# Tuning a nanobody against UPF0102 protein CL838_01335

The target was UPF0102 protein CL838_01335 from a Crocinitomicaceae bacterium: MQNTRSIGNKGELIALNYFKSLGYTLLQKNWRVLKMEIDMILSFQENIVFVEVKYRENRYYKMAELLSISQEKRLVEAMDIYIRDNEIDCEPRFDLIFVSNQYGINKIYHFPSYIQPTL

The starting nanobody, numbered sequentially along its chain, was: QVQLQESGGGLVQPGGSLRLSCAASGFIDSIHNTGWFRQAPGKEREFVAASNWKPGKTNYADSVKGRFTISTDNAKNTVYLQMNSLNSGDTAVYYCAAWIREPYGGNIHVYEYYWGQGTQVTVSS

Computed backbone of the complex, before any changes:
């Protein structure tokens, strides 16, 4: 069994390759601020897209338990800092990617605009 | 299930060209996108090129733009990667991939990835 950090890196690579195959451009990976981390920041058309990645190697999981309220608040705070510090003027979007790997078959669940930032 | 079989790898001189093929079989009617990825020794698998299964939009990694061309032949259920102006940085195992779109409720997009076994490309100096 791989540790949680190693498993997270596999999911992030799979998610990154997914976005690149759809024409997204990577801006930042594993961006950290004030002990918070955003897994990926990409651009696509007229959007800047912030991404949280979850990875599981189980046959079963609960989709409704992917992010806690406190996790969402931290991610929104980090996103707000990135936007201010880089003077981003385009529309932000915060997506969730859930990656499942069973017997070498990767399944990707893409939740566009999963986190609804206030303002 | 989808099965993918790559062919056309081999040894090539710098500046040379090579054409990879990927034959798709099984439940192919649901394929949404196909693509090529590569993995050099000691590195992670990286994106190379992708295309809609029905010809249209293509995307390339910056490192291969202008040198590589992805194409499809739907009559043969085959995906190609034409690789020109090869250099030592292109040495890797090349994998064909297909994304099968699954129905899911709401605004959620769900895809299953299928991979081939890989074909070795070696660019020798």
């Amino acid at each position: 069994m791989q540790n949680t950090r190693s498993i997270g890196n596999k999911g992030e690579l799979i998610a990154l390759n997914y976005f690149k195959s759809l024409g997204y451009t990577l801006l930042q990976k594993n961006w950290r601020v004030l002990k918070m981390e955003i897994d990926m920041i990409l651009s696509f058309q007229e959007n800047i897209v912030f991404v949280e990645v979850k990875y599981r190697e189980n046959r079963y999981y609960k989709m409704a338990e992917l992010l806690s309220i406190s996790q969402e608040k931290r991610l929104v705070e980090a996103m707000d800092i990135y936007i201010r510090d880089n003077e981003i003027d385009c529309e932000p979007r915060f997506d969730l990617i859930f990656v499942s790997n069973q017997y070498g078959i990767n399944k990707i669940y893409h939740f566009p605009s999963y986190i609804q930032p206030t303002l | 299930q989808v099965q993918l079989q790559e062919s056309g790898g081999g040894l090539v001189q710098p500046g040379g060209s090579l054409r990879l093929s990927c034959a798709a079989s099984g439940f192919i009617d649901s394929i949404h996108n196909t693509g090529w990825f590569r993995q050099a020794p000691g590195k992670e698998r990286e994106f190379v090129a992708a295309s809609n299964w029905k010809p249209g939009k293509t995307n390339y990694a910056d490192s291969v733009k202008g040198r590589f061309t992805i194409s499809t032949d739907n009559a043969k259920n085959t995906v190609y990667l034409q690789m020109n102006s090869l250099n030592s940085g292109d040495t890797a195992v090349y994998y064909c991939a297909a994304w099968i779109r699954e129905p899911y409720g709401g605004n959620i997009h769900v895809y299953e990835y299928y991979w081939g076994q890989g074909t070795q490309v070696t660019v020798s100096s």

Every structure and binding outcome described here was computed rather than measured.

## 1. Y114→R

Y114→R made the binder inferior to the running best in predicted binding. This CDR3 position only grazed the target's I105, whether it held tyrosine or arginine. A charged group may have been a poorer neighbour for isoleucine, but the contacts did not explain the drop.

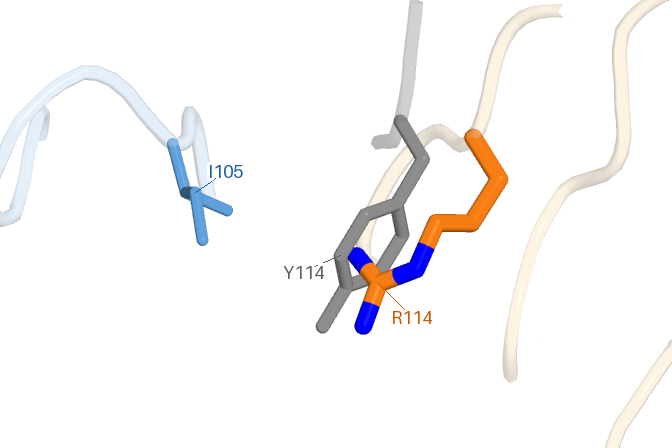
Y114→R beside target I105, with the old side chain in gray, the new one in orange and the target in blue. Each close-up shows one of several predicted models, with close polar atoms joined by dashes; the text counts only contacts that most of the models share.

## 2. N107→V

With N107→V in place, predicted binding was far weaker than for the running best. The CDR3 asparagine had only brushed the target's H110 and P112, yet the variant could not be placed reliably. Asparagine adopts backbone shapes that valine resists, so loop conformation may have been the cause.

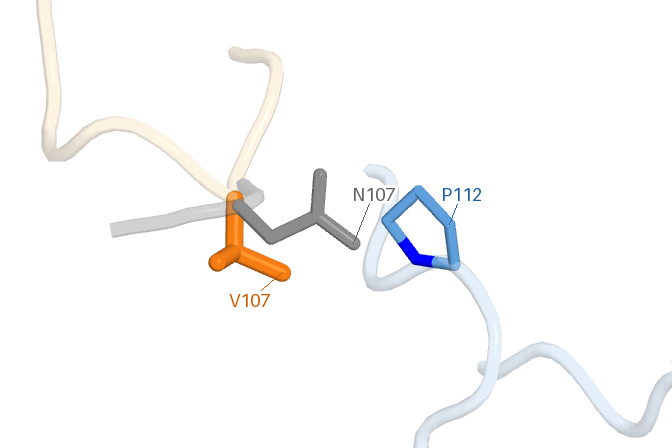
N107→V beside target P112.

## 3. I108→Q

Carrying I108→Q, the binder was predicted to bind far worse than the running best. The CDR3 isoleucine had rested against the target's F111, and no dependable binding mode emerged with glutamine. A polar amide was probably a poor substitute for hydrocarbon against that ring.

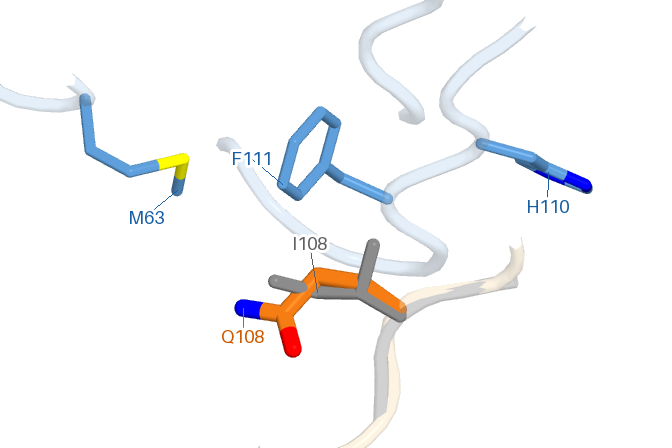
I108→Q with target M63, H110 and F111.

## 4. K57→Y, E102→Y, H109→Y and E112→H

In terms of modelled binding, K57→Y, E102→Y, H109→Y and E112→H made the binder far inferior to the running best. K57 in CDR2 had no lasting contact. In CDR3, E102 had formed a salt bridge with target K107, E112 had lain against target I105 and K107, and H109 had paired its backbone with that of target H110.

The variant's position was uncertain. Removing both acids beside a lysine was a plausible cause, though this step isolated no mutation.

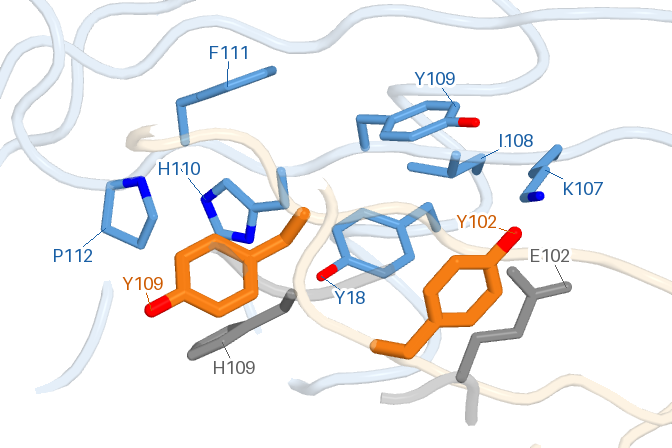
H109→Y and E102→Y laid onto the earlier pose, with target residues including K107, H110 and P112.

## 5. K57→W, Y104→M, H109→S and Y111→V

With K57→W, Y104→M, H109→S and Y111→V in place, computed binding was weaker than for the running best. W57 gave CDR2 a new contact with target L22. In CDR3, M104 still met target Y109, S109 kept the backbone hydrogen bonding to target H110, and V111 still touched target Y18 and paired with target I108.

The losses lay elsewhere: the salt bridge from binder E102 to target K107, and the backbone pairing of binder Y113 with target N106. Together, the mutations may have unsettled the loop.

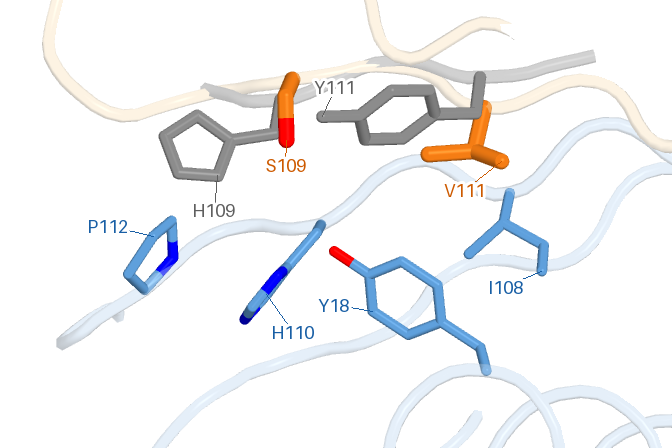
Y111→V and H109→S with target Y18, I108, H110 and P112.

## 6. N107→R, I108→M, Y111→F and Y113→R

Carrying N107→R, I108→M, Y111→F and Y113→R, the binder was expected to bind far worse than the running best. No convincing complex emerged from these CDR3 changes. Binder N107 had been peripheral, while I108 had covered target F111, Y111 had met target Y18, and Y113 had met target Y18 and I108. A charge at 113 may have suited that nonpolar patch poorly, but any of the mutations could have contributed.

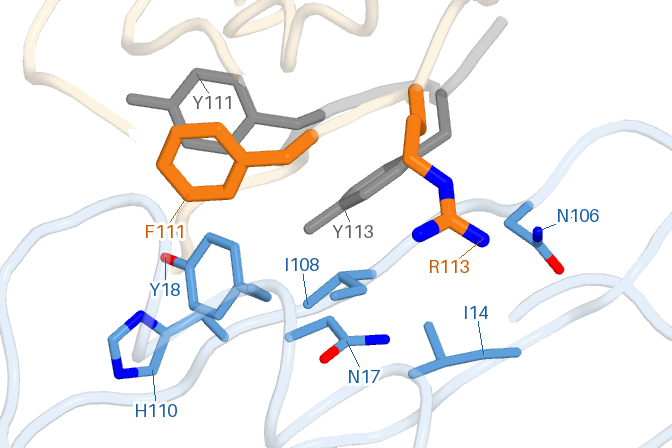
Y113→R and Y111→F with target residues including Y18, N106 and I108.

## 7. A50→G, N59→L and Y114→G

A50→G, N59→L and Y114→G left the binder far inferior to the running best in predicted binding. In CDR2, A50 had sat against the target's helix residue S21, and N59 had hydrogen-bonded to that serine's backbone. Y114 in CDR3 had only skimmed target I105.

The variant had no reliable placement. Leucine's side chain cannot hydrogen-bond, and glycines remove packing and add flexibility, so several costs may have added up.

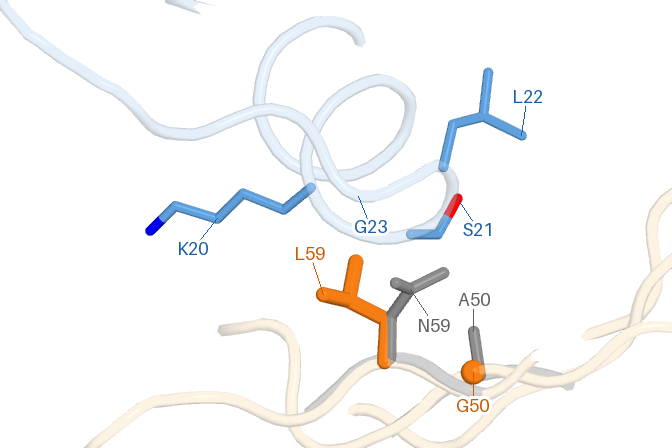
N59→L and A50→G laid onto the earlier pose, with target K20, S21, L22 and G23.

## 8. E102→K, Y104→N, Y111→K and Y114→E

With E102→K, Y104→N, Y111→K and Y114→E in CDR3, modelled binding was far weaker than for the running best. The set reversed the charge facing target K107, removed the rings lying against target Y109 and Y18, and put an acid near target I105. The complex could not be modelled with confidence, perhaps through both repulsion and lost packing.

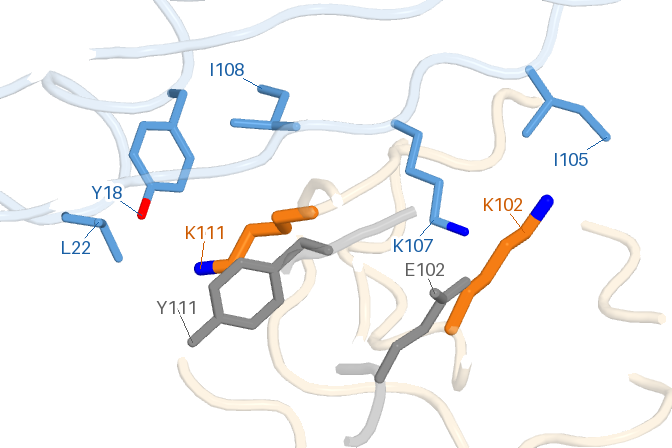
Y111→K and E102→K laid onto the earlier pose, with target residues including Y18, K107 and I108.

## 9. N33→F, N59→L, E102→W and H109→Y

Carrying N33→F, N59→L, E102→W and H109→Y, the binder was predicted to bind far worse than the running best. N33 in CDR1 had barely reached target L22, and H109 had bonded to target H110 through its backbone. The clearer chemical losses were the amide of N59, which had bonded to target S21, and the acid of E102, which had paired with target K107. With no trustworthy pose, the cause remained open.

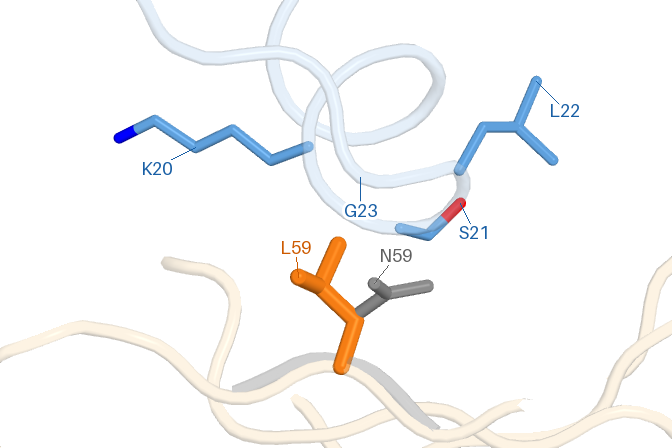
N59→L laid onto the earlier pose, with target K20, S21, L22 and G23.

## 10. Y113→G

In terms of computed binding, Y113→G made the binder far inferior to the running best. The CDR3 tyrosine had nestled against target Y18 and I108 while its backbone bonded to target N106. Glycine held none of these contacts. The binder shifted, its F47 and W99 left target S21, and its N59 left target G23. A side chain at 113 apparently helped to seat the whole interface.

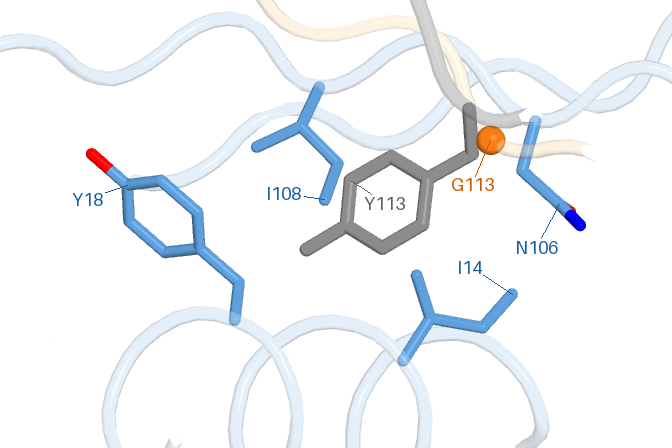
Y113→G with target I14, Y18, N106 and I108.

## 11. V110→D

With V110→D in place, predicted binding was far weaker than for the running best. The valine had leaned on target Y109, between CDR3 residues that paired with the target's strand. Aspartate is costly to bury and disfavours strands, and either could explain why no clear binding mode remained.

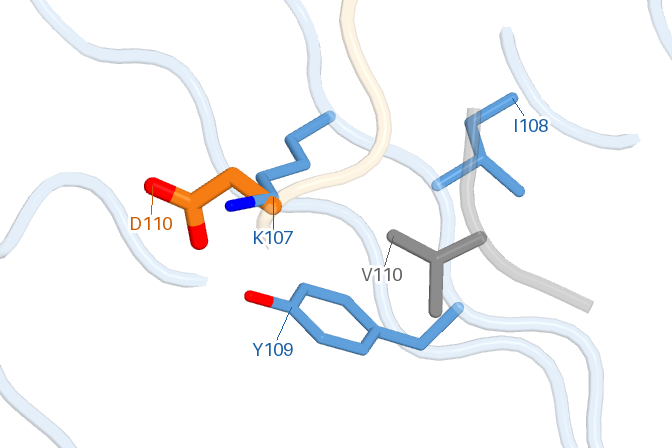
V110→D laid onto the earlier pose, with target K107, I108 and Y109.

## 12. W99→Y

Carrying W99→Y, the binder was predicted to bind better than the running best, which until then had been the starting design. The mutation was kept.

At the base of CDR3, tryptophan had touched target S21, whereas tyrosine met target Y18. Binder N33 gained a hydrogen bond to the backbone of target S21, and binder Y113 traded target Y18 for I14 and K107. The smaller ring may have let its neighbours settle against the helix.

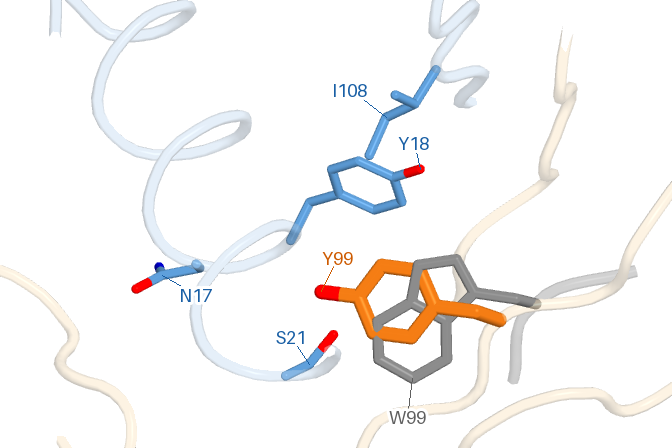
W99→Y with target N17, Y18, S21 and I108.

## 13. H109→K, E112→D and Y113→V

H109→K, E112→D and Y113→V made the binder superior to the running best in modelled binding, and all three were carried forward.

In CDR3, K109 retained the backbone pairing with target H110 but lost histidine's contact with target P112. D112 formed a salt bridge with target K107, which the longer glutamate had merely lain against. V113 gave up target I14 and K107 but held on to N106 and I108. Binder Y99, V110 and Y114 also gained contacts, with target S21, K107 and I105 respectively. The salt bridge and valine's preference for strands may both have helped, though neither was tested alone.

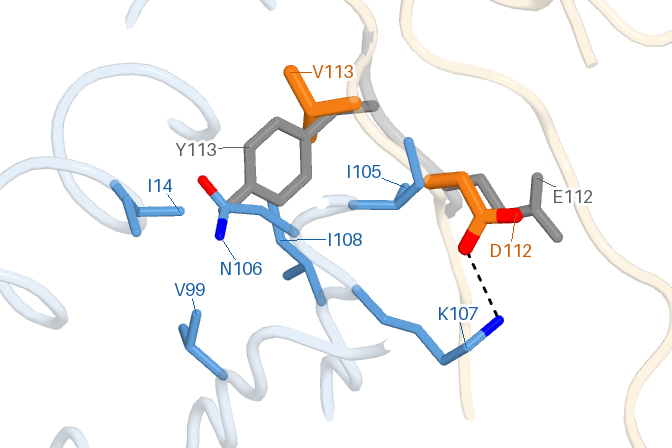
Y113→V and E112→D with target residues including I105, N106, K107 and I108.

## 14. E102→L, Y104→S, I108→L and K109→P

With E102→L, Y104→S, I108→L and K109→P in place, computed binding was far weaker than for the running best. No credible pose was found. Proline lacks a backbone NH, so it may have broken CDR3's pairing with target H110. The set also removed an acid facing target K107 and a ring on target Y109, and reshaped the side chain on target F111.

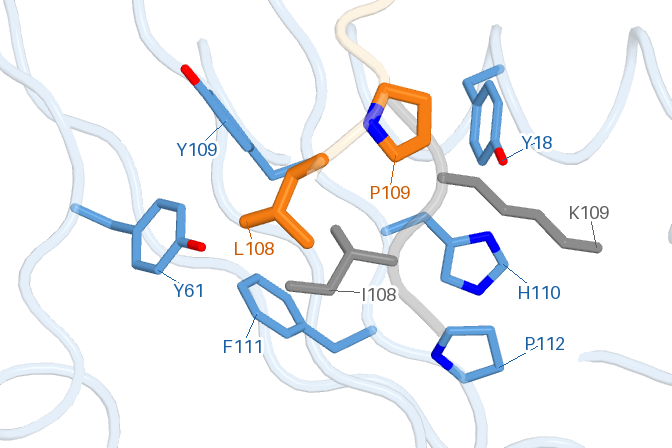
K109→P and I108→L laid onto the earlier pose, with target residues including Y109, H110 and F111.

## 15. N33→V

Carrying N33→V, the binder was expected to bind far worse than the running best. Since step 12, this CDR1 asparagine had hydrogen-bonded to the backbone of target S21. Valine's side chain cannot do that, and the variant lacked a reliable pose, suggesting that a once marginal contact had become important.

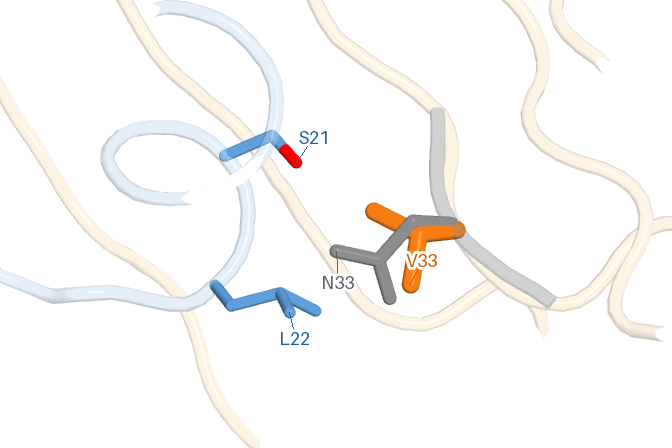
N33→V laid onto the earlier pose, with target S21 and L22.

## 16. N59→D, Y99→W and N107→V

In terms of predicted binding, N59→D, Y99→W and N107→V made the binder far inferior to the running best. Its placement became uncertain. Aspartate put a charge where N59 had bonded to the backbone of target S21, and tryptophan undid step 12 beside target Y18. N107→V, near target P112, had already fared badly alone, so all three were suspects.

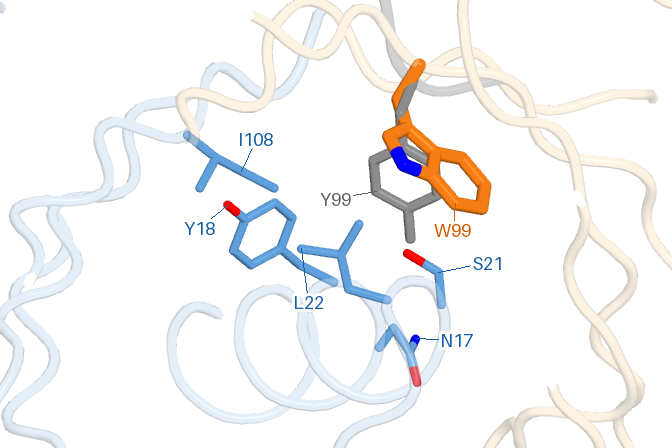
Y99→W laid onto the earlier pose, with target residues including Y18, S21 and L22.

## 17. Y104→F, I108→L and V110→P

With Y104→F, I108→L and V110→P in CDR3, modelled binding was far weaker than for the running best. L108 still met target F111, but F104 lost target Y109, and P110 kept Y109 while losing target K107. The binder shifted, and its K109 no longer paired with target H110. Proline distorting the paired strand was the likeliest explanation, although it was not tested alone.

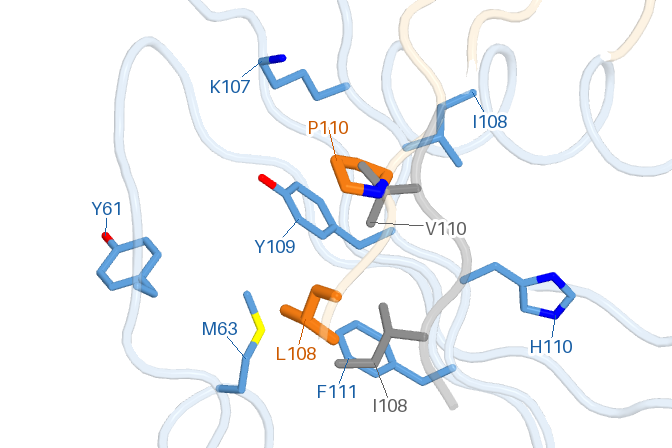
V110→P and I108→L with target residues including K107, Y109, H110 and F111.

## 18. N52→V, Y104→A, I108→L and Y111→F

Carrying N52→V, Y104→A, I108→L and Y111→F, the binder was predicted to bind better than the running best, and all four were kept.

V52 gave CDR2 a nonpolar contact with target L22, where asparagine had made no steady contact. In CDR3, A104 let go of target Y109, but L108 reached both that ring and target F111. Binder F111 kept the contact with target Y18 and the pairing with target I108, so neither needed the hydroxyl.

Binder K109 also gained target P112, while F47 and N59 lost their contact and hydrogen bond, respectively, with target S21. The added nonpolar packing may have outweighed those losses.

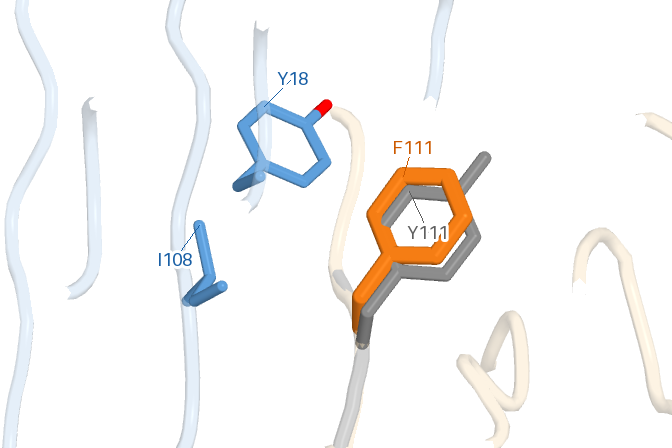
Y111→F with target Y18 and I108.

## What this target wants from a binder

The best design overall came from step 18: QVQLQESGGGLVQPGGSLRLSCAASGFIDSIHNTGWFRQAPGKEREFVAASVWKPGKTNYADSVKGRFTISTDNAKNTVYLQMNSLNSGDTAVYYCAAYIREPAGGNLKVFDVYWGQGTQVTVSS

It carried N52→V, W99→Y, Y104→A, I108→L, H109→K, Y111→F, E112→D and Y113→V. Its interface was modelled with confidence, and its predicted binding was far better than the starting design's.

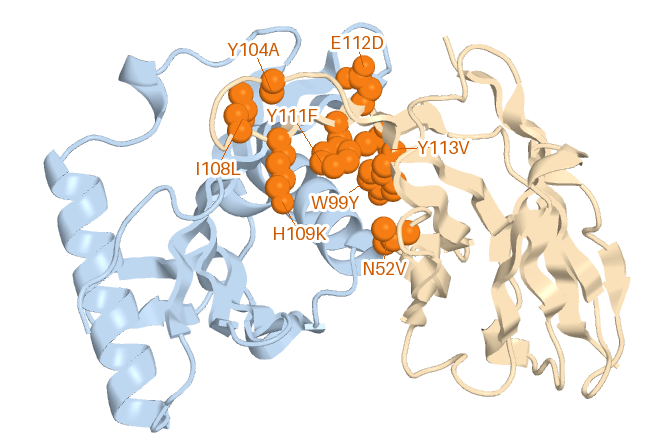
The whole final complex, with the target in pale blue, the binder in pale orange and the side chains that differ from the start as orange spheres.

The predictions favoured a CDR3 lying along the target's strand, with the backbones of binder residues 109, 111 and 113 bonded to target H110, I108 and N106. That stretch did best with nonpolar side chains: leucine at 108 and valine at 110 against the target's aromatic rings, a ring at 111 against target Y18, and valine at 113. Acids at binder 102 and 112 complemented target K107, while the ring at 104 was dispensable in the best design.

Against the target's helix, the predictions favoured tyrosine over tryptophan at binder 99 and a hydrogen-bonding asparagine at 33. Small nonpolar residues at 50 and 52 covered target S21 and L22, supported by framework residues F37, E44 and F47.

The clearest things to avoid in the binder, each tested alone, were glutamine at 108, aspartate at 110, glycine at 113, valine at 33 or 107 and, less severely, arginine at 114. Proline in the paired strand and replacement of E102 or N59 also accompanied much weaker predicted binding, but were only tried alongside other mutations.